Biochemist: The target is arsenate reductase (glutaredoxin) from the FCB group: MIKIYHNSRCGKSRECLAFLEDSGKEFEVIKYLENVPTLNELKSIIEKLNIKPIELVRQKEKIWIENFKNKTMSEDEIIQAMISSPILIERPIIVNGNKAVIARPLENALTIL

The starting binder is a nanobody, numbered sequentially: EVQLVESGGGLVQPGGSLRLSCAASGSTSSFDVQAWYRQAPGKGRELVAGIATSGIIIYADSVKGRFTISRDNAKNTLYLQMNSLRPEDTAVYYCAFYFYEDDGGGAIRYWGQGTLVTVSS

Structure prediction before any mutation:
């Protein structure tokens, strides 16, 4: 089952959702700002993305700059920060089985379908 | 505003070939993804092939090795070369172009009107 972690206020997230809708593939929409991932869920996503947790953080966000950027943080602490402030999570994320991509740009979605 | 016009469809015998074109007119923009879809009678739409600006290409499993997607950026035209056609390839074929516009437009996609491909003895 394909999942898209979606924010409707984000143009790239809307572009990705439109592409998935057009593809004819079955998928589930996760509005992660309303249904925040669990710690284990976000760890699983990061593992599938094959990135370090800091690479998933929207580091230009005011919340990050004000509360976190000047701290030495473990990877678990970075993940917890994203769970506590889900606006920090980069989007959109597509998960398909054991694989995940951040669809920025949309072409990354081609590799996971 | 961009308009997409497909052409090249028609009636062909099994094993035959067709080349579909999708010409884009209007404002020229950098597209993130360009794709061919098809919809057979009574069935849902399916992705046939996609090509990214970077050159990444994907195909549906049912067409791999038989179909080739390509584009000519100078002509703003997307192509689908269809070889070794089978009756199950019978469908209306559509092109779609995707891009993102930062300046308030957001995500934008354009669709063609479709071109019919019939593969029959």
């Amino acid at each position: 089952m394909i999942k898209i972690y979606h924010n409707s206020r984000c143009g790239k997230s809307r572009e990705c959702l439109a592409f998935l809708e057009d593809s004819g593939k079955e998928f589930e929409v996760i509005k992660y700002l309303e249904n925040v991932p669990t710690l284990n869920e976000l760890k699983s996503i990061i593992e599938k993305l094959n990135i370090k947790p800091i690479e998933l953080v929207r580091q230009k966000e005011k919340i990050w700059i004000e509360n976190f950027k000047n701290k030495t943080m473990s990877e678990d602490e970075i993940i917890q920060a994203m769970i506590s402030s889900p606006i920090l999570i980069e989007r959109p994320i597509i998960v398909n089985g054991n694989k995940a991509v951040i669809a920025r740009p949309l072409e990354n979605a081609l590799t996971i379908l | 505003e961009v308009q997409l016009v497909e052409s090249g469809g028609g009636l062909v015998q099994p094993g035959g070939s067709l080349r579909l074109s999708c010409a884009a007119s209007g404002s020229t923009s950098s597209f993130d993804v360009q794709a061919w879809y098809r919809q057979a009678p009574g069935k849902g739409r399916e992705l046939v092939a996609g090509i990214a600006t970077s050159g990444i290409i994907i195909y549906a499993d049912s067409v791999k090795g038989r179909f080739t997607i390509s584009r000519d950026n100078a002509k703003n035209t997307l192509y689908l070369q269809m070889n070794s056609l089978r009756p199950e390839d019978t469908a209306v074929y559509y092109c779609a172009f995707y891009f993102y516009e930062d300046d308030g437009g957001g995500a934008i996609r354009y669709w063609g009107q479709g071109t019919l491909v019939t593969v029959s003895s």

Structural biologist: All the structures and binding effects we discuss are inferred by computation, not observed.

Biochemist: The first variant combines Ile58Leu in CDR2 with Asp102Glu in CDR3. Ile58 rests against the target's Leu110, while Asp102 has no steady contact. Does it bind more tightly?

Structural biologist: Yes, it is predicted to, and it becomes the parent. Leu58 reaches the target's Leu113 as well as Leu110, and Glu102 still makes no steady contact. Broader hydrophobic packing is a plausible reason, though neither mutation is tested alone.

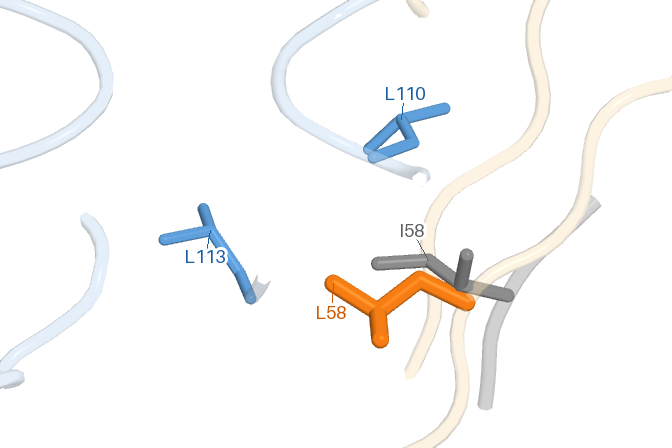
Ile58Leu beside the target's Leu110 and Leu113, with the old side chain gray, the new one orange and target residues blue. Here and below, any dashes link polar atoms that lie close in one sampled model; the discussion ignores those that don't recur across predictions.

Biochemist: Do Tyr98Trp and Ala107Ile, both in CDR3, leave affinity intact? Tyr98 touches the target's Phe19, Asp22 and Leu106 and hydrogen-bonds to Asp22. Ala107 has no stable partner.

Structural biologist: No, predicted affinity drops sharply. The nanobody docks differently, with Trp98 against the target's Glu107 and Thr111, and Ile107 against its Asn108 and Thr111. The larger side chains may not fit the original arrangement, but I can't separate their effects.

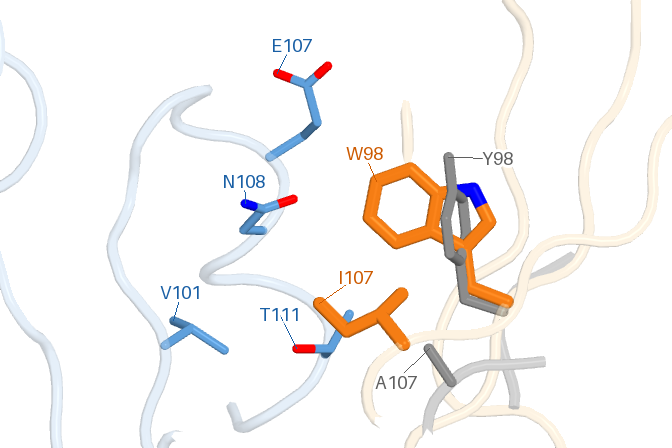
Tyr98Trp and Ala107Ile near the target's Glu107, Asn108 and Thr111.

Biochemist: Gly106, also in CDR3, has no lasting contact with the target. Does Gly106Glu make a better or a worse binder?

Structural biologist: A much worse one in the prediction, with no convincing bound arrangement. No lost contact explains that. The loop may need glycine's flexibility, or the added acid may be awkward near the target's Glu15.

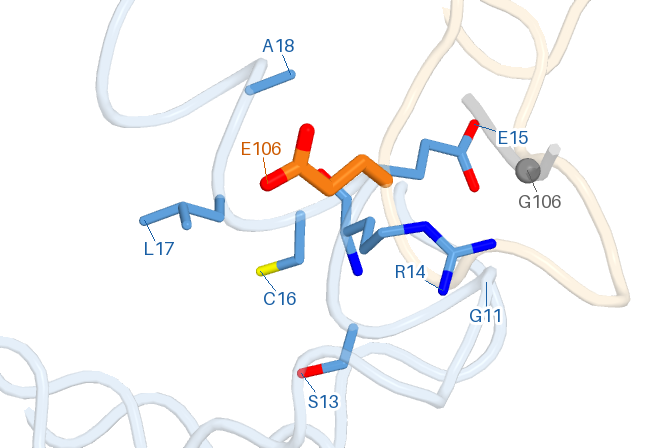
Gly106Glu overlaid on the parent's pose, near the target's Arg14, Glu15 and Ala18.

Biochemist: Arg109 in CDR3 lies against the target's Ala18 and Asp22, forming a salt bridge with the latter. True or false: Arg109Lys weakens binding.

Structural biologist: True, the modelled binding is far weaker. The nanobody sits differently and Lys109 finds no steady partner. Positive charge alone seems insufficient, perhaps because arginine's longer reach and flat guanidinium group hold a carboxylate more securely.

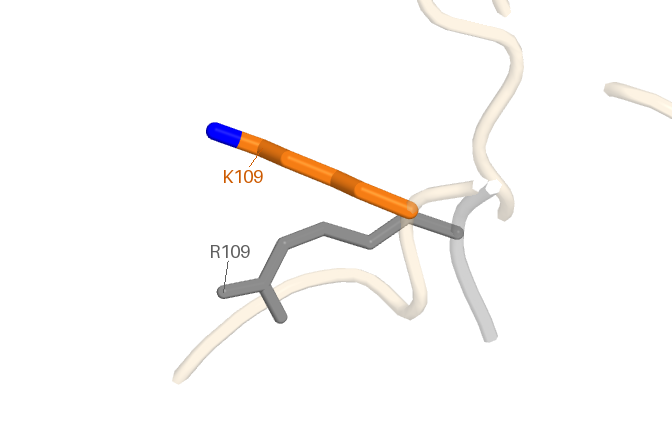
Arg109Lys, with no target residue close enough to be drawn.

Biochemist: What happens if Arg109Tyr replaces that same salt-bridging arginine?

Structural biologist: Binding is expected to get much weaker. Again the binding mode changes, leaving Tyr109 without a stable contact. Tyrosine can donate a hydrogen bond, but it offers no charge to pair with the target's Asp22.

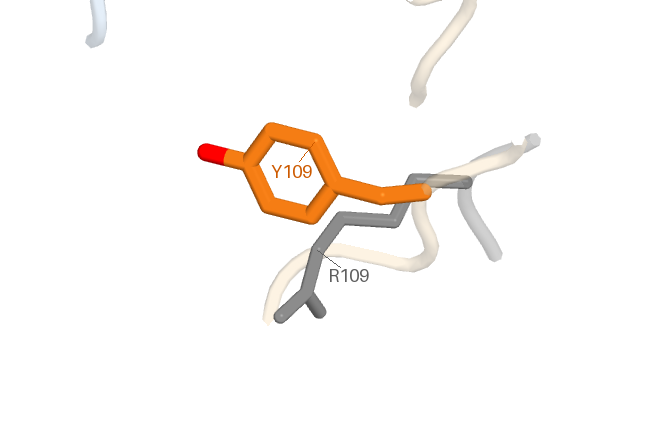
Arg109Tyr, with no target residue within drawing range.

Biochemist: Take Tyr98Met with Gly105Ala in CDR3. Tyr98 has its contacts with the target's Phe19, Asp22 and Leu106, and Gly105 just grazes its Arg14. Is binding tighter than the parent's?

Structural biologist: No, it is predicted to be weaker. In a different docking, Met98 only brushes the target's Glu107 and Thr111, and Ala105 its Leu49, Asn50 and Ile51. Losing tyrosine's ring and hydroxyl could be responsible, but so could stiffening the loop.

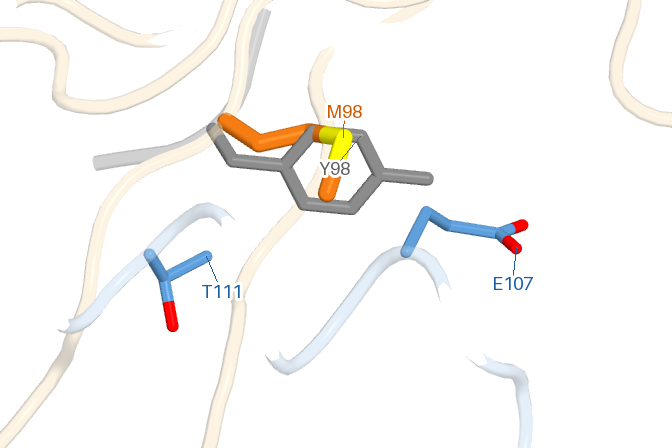
Tyr98Met beside the target's Glu107 and Thr111.

Biochemist: Asp32 in CDR1 presses against the target's Glu15, like charge beside like charge. Does affinity survive Asp32Ser together with Arg109Lys, at the salt bridge to the target's Asp22?

Structural biologist: No, computed affinity falls, though less than with Arg109Lys alone. Ser32 lightly touches the target's Glu15, Leu106 and Glu107, and this time Lys109 does bridge to Asp22. Removing the repulsion may partly offset the lysine, but we have no variant with serine alone.

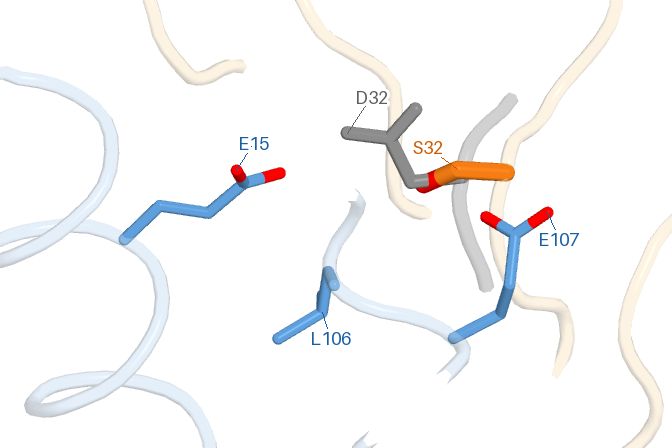
Asp32Ser near the target's Glu15, Leu106 and Glu107.

Biochemist: Arg109Ile puts a branched hydrocarbon where arginine meets the target's Ala18 and Asp22. Better or worse?

Structural biologist: Far worse, by prediction, and no reliable pose emerges. Isoleucine is short and uncharged, so it presumably leaves the acidic Asp22 without an important partner.

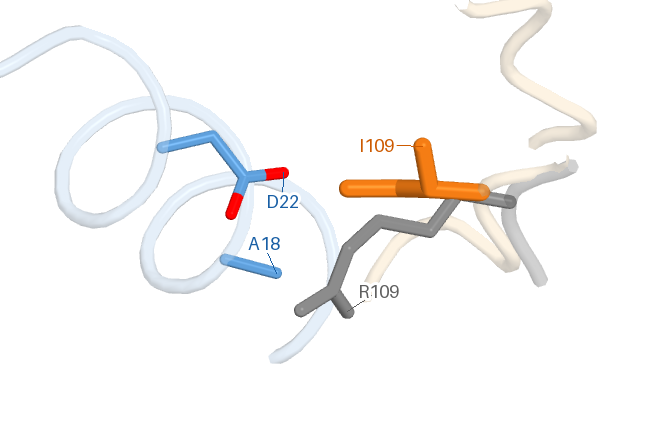
Arg109Ile overlaid on the parent's pose, by the target's Ala18 and Asp22.

Biochemist: Ile51 in CDR2 makes only glancing contact with the target's Leu110. True or false: Ile51Leu gives a weaker binder.

Structural biologist: False; predicted binding barely shifts, and the parent stays. Leu51 is just as marginal against Leu110, so the position probably contributes little directly. The binder's Ala107 picks up a contact with the target's Arg14, without evident benefit.

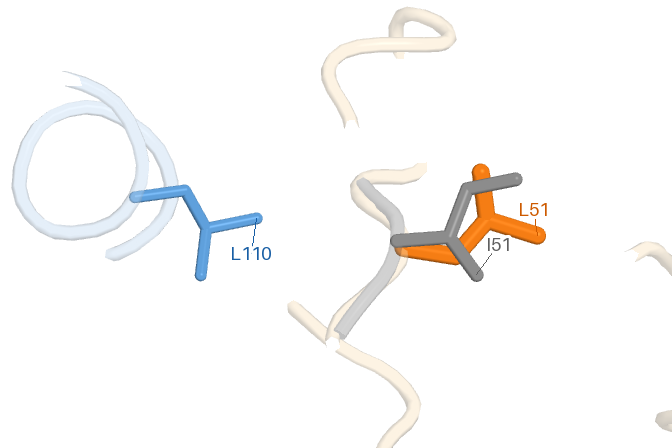
Ile51Leu next to the target's Leu110.

Biochemist: Its neighbor Gly50 also just skims the target's Leu110. What happens with Gly50Trp?

Structural biologist: Modelled binding gets much weaker, with no well-defined complex. A glycine already that close to the target probably leaves too little room for an indole ring.

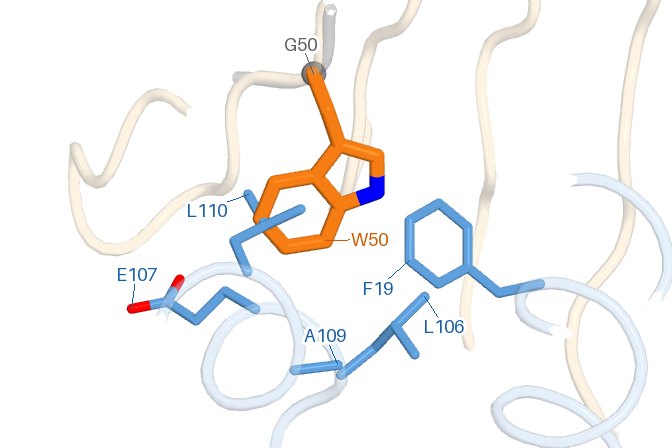
Gly50Trp overlaid on the parent's pose, near the target's Phe19, Leu106, Glu107 and Leu110.

Biochemist: Asp32Tyr removes the negative charge sitting against the target's Glu15. Does this variant bind more tightly?

Structural biologist: No, weaker binding is predicted. Tyr32 hydrogen-bonds to Glu15 and touches the target's Leu106, but the binder's Val33 and Tyr98 both lose that leucine, and its Tyr100 loses the target's Gly11. The ring seems to gain contacts at its neighbors' expense.

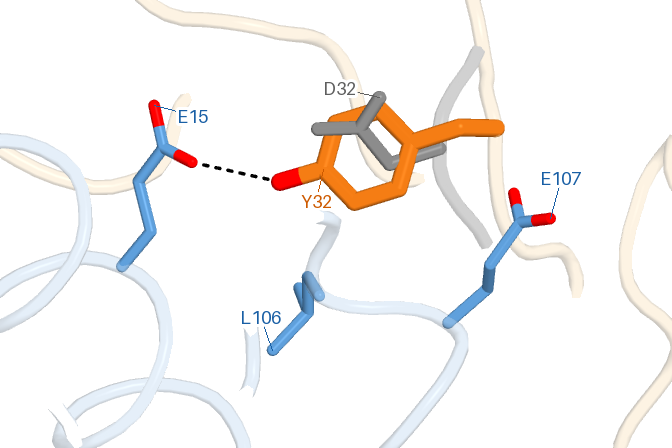
Asp32Tyr among the target's Glu15, Leu106 and Glu107.

Biochemist: Is affinity intact with Gly50His plus Tyr100Ile? Gly50 is at the edge of the target's Leu110, and Tyr100 in CDR3 lies over its Gly11 and Lys12.

Structural biologist: No, expected affinity falls steeply, and the complex can't be placed with confidence. Histidine may crowd position 50, as I suspect tryptophan does, while isoleucine gives up tyrosine's flat face. Either could account for it.

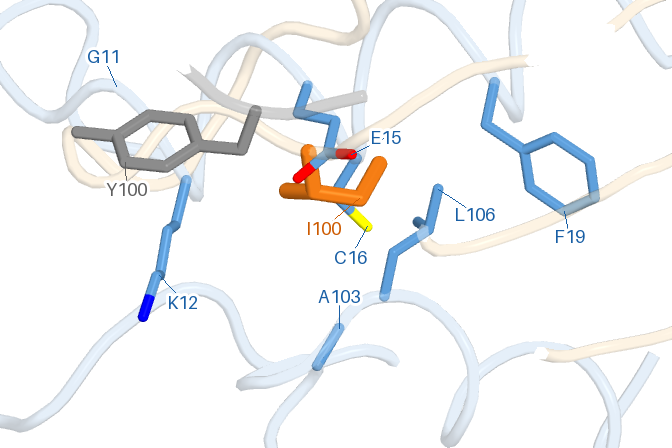
Tyr100Ile overlaid on the parent's pose, near the target's Gly11, Lys12 and Glu15.

Biochemist: Ala52 in CDR2 sits against the target's Glu107. Does Ala52Gly make a better or a worse binder?

Structural biologist: A far better one in the prediction, so this is the new parent. Gly52 only brushes the target's Glu107 and Leu110, but the binder's Thr53 and Ser54 gain backbone hydrogen bonds to Glu107. Removing the methyl group likely lets the loop close around the glutamate, trading a small contact for well-aligned polar ones.

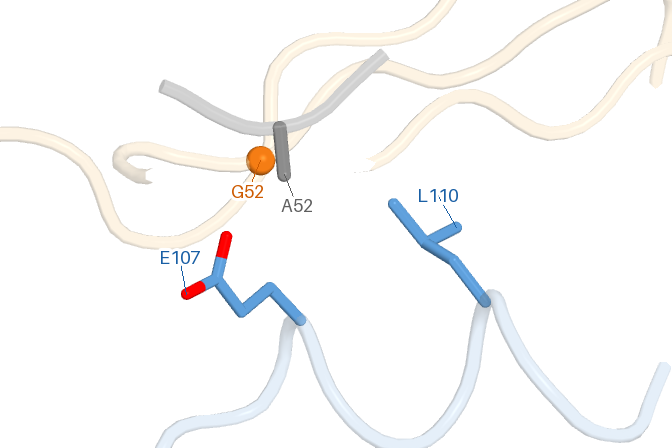
Ala52Gly beside the target's Glu107 and Leu110.

Biochemist: The binder's Ala107 has no steady contact in this parent. True or false: Ala107Pro weakens binding.

Structural biologist: True, and the predicted loss is large. Pro107 has no stable contact either, but the pose shifts: the binder's Ile108 comes off the target's Glu15, and its Arg109 off Ala18. Proline restricts the backbone, which probably misplaces the residues that follow.

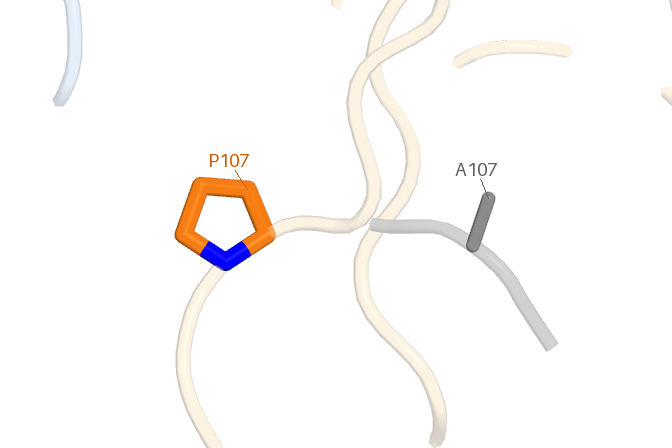
Ala107Pro, with no target residue near enough to be shown.

Biochemist: What happens with Arg109Ile now that the parent carries Gly52? The arginine still touches the target's Ala18 and bridges to Asp22.

Structural biologist: Computed binding again gets much weaker, and Ile109 holds no steady contact. The binder also loses Arg45's salt bridge to the target's Asp22, along with Phe99's backbone hydrogen bond and Ile108's packing, both to the target's Glu15. Arg109 appears to steady this whole side of the interface.

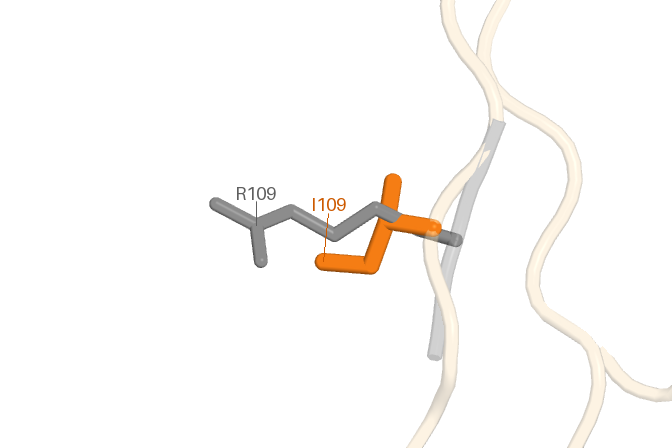
Arg109Ile, with no target residue close enough to appear.

Biochemist: Tyr98Phe removes only the hydroxyl from the residue that touches the target's Phe19 and Leu106 and hydrogen-bonds to Asp22. Is binding tighter?

Structural biologist: No, it is predicted to weaken. Phe98 keeps Phe19 and Leu106 and adds the target's Ala18, but loses Asp22. That suggests the hydrogen bond matters beyond what the ring supplies.

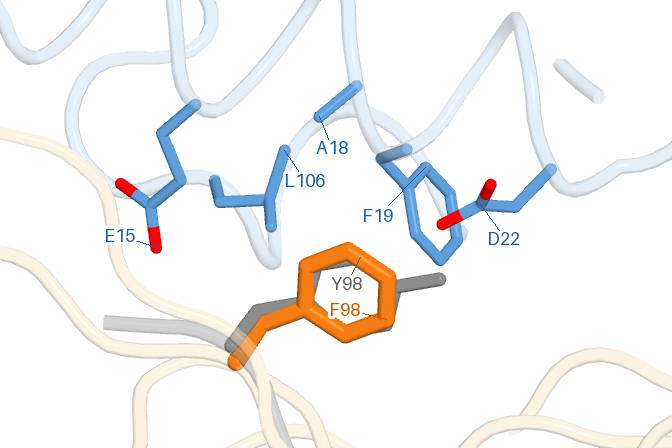
Tyr98Phe among the target's Ala18, Phe19, Asp22 and Leu106.

Biochemist: Thr53 in CDR2 has a backbone hydrogen bond to the target's Glu107. Does Thr53Arg leave affinity intact?

Structural biologist: Yes, modelled affinity is about the same, and we keep the parent. Arg53 makes the same backbone bond and adds no salt bridge. The side chain probably matters little when the main chain does the work.

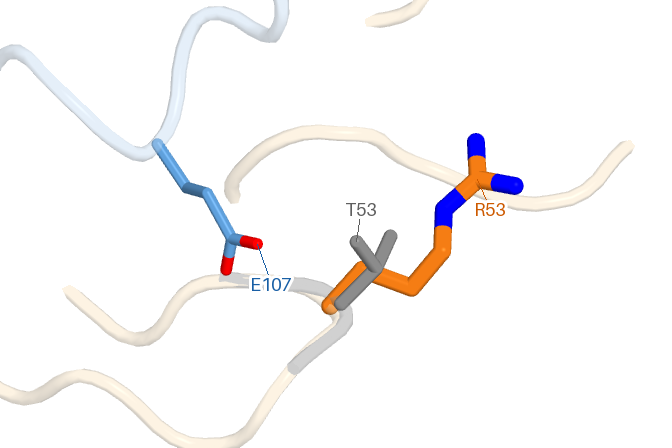
Thr53Arg beside the target's Glu107.

Biochemist: Consider Gly106Glu and Ala107Pro together, at two CDR3 positions without steady target contacts. Better or worse?

Structural biologist: Worse in the prediction, though less severely than either was alone against its own parent. Glu106 forms a salt bridge with the target's Arg14, Pro107 touches Arg14 and Glu15, and the binder's Gly105 adds a backbone hydrogen bond to Arg14. However, its Asp32, Phe99 and Ile108 all lose their contacts with Glu15. The loop seems to reach Arg14 by giving up a more valuable grip.

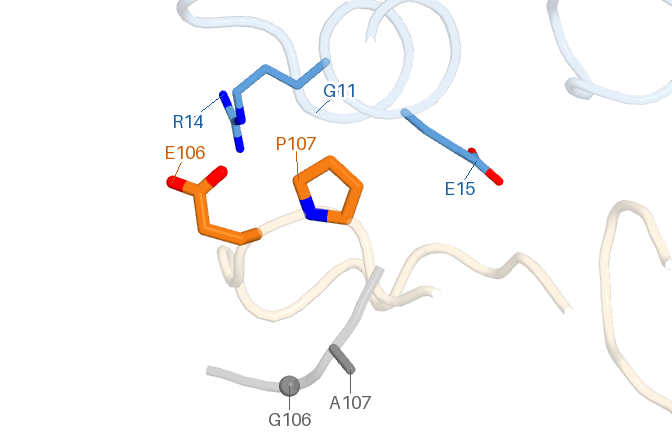
Gly106Glu and Ala107Pro near the target's Gly11, Arg14 and Glu15.

Biochemist: Which design comes out best overall?

Structural biologist: The one carrying Ala52Gly, Ile58Leu and Asp102Glu, which has a confidently modelled interface and is predicted to bind far better than the start: EVQLVESGGGLVQPGGSLRLSCAASGSTSSFDVQAWYRQAPGKGRELVAGIGTSGIILYADSVKGRFTISRDNAKNTLYLQMNSLRPEDTAVYYCAFYFYEEDGGGAIRYWGQGTLVTVSS

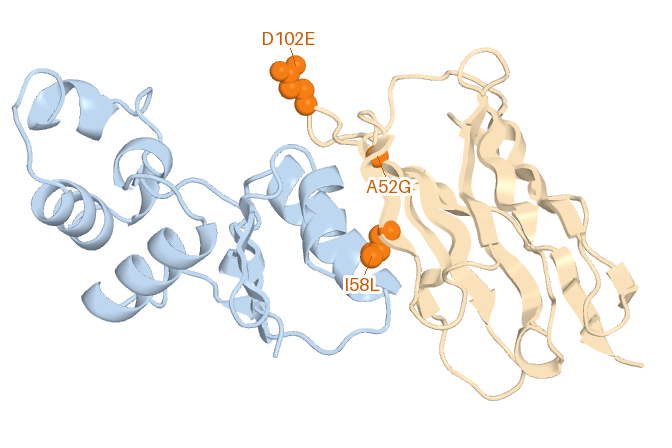
The final complex, with the target pale blue, the binder pale orange and the side chains that differ from the start as orange spheres.

Biochemist: So what does this target want from a binder?

Structural biologist: The predictions favor a binder that satisfies three acidic residues on its helices and covers the hydrophobic surface between them. For the target's Asp22, they favor arginine at binder position 109 and tyrosine, with its hydroxyl, at 98, supported by the framework's Arg45, Tyr37 and Trp111. For the target's Glu107, they favor glycine at 52, with backbone hydrogen bonds from 53 and 54 and a further bond from Ser54. The target's Glu15 is held by the backbone of the binder's Phe99 and by its Ile108.

The binder's Val33, Leu47, Ile56, Leu58 and Tyr98 supply hydrophobic side chains for a surface that includes the target's Phe19, Leu106, Leu110 and Leu113. Leucine at 51 and arginine at 53 are tolerated without predicted gain.

The predictions argue against replacing the binder's Arg109 or Tyr98, putting bulk at 50 or 32, and introducing glutamate at 106 or proline at 107. Those last two mutations show that a loop position can matter without steadily touching the target, and that new contacts may be worth less than the ones they displace.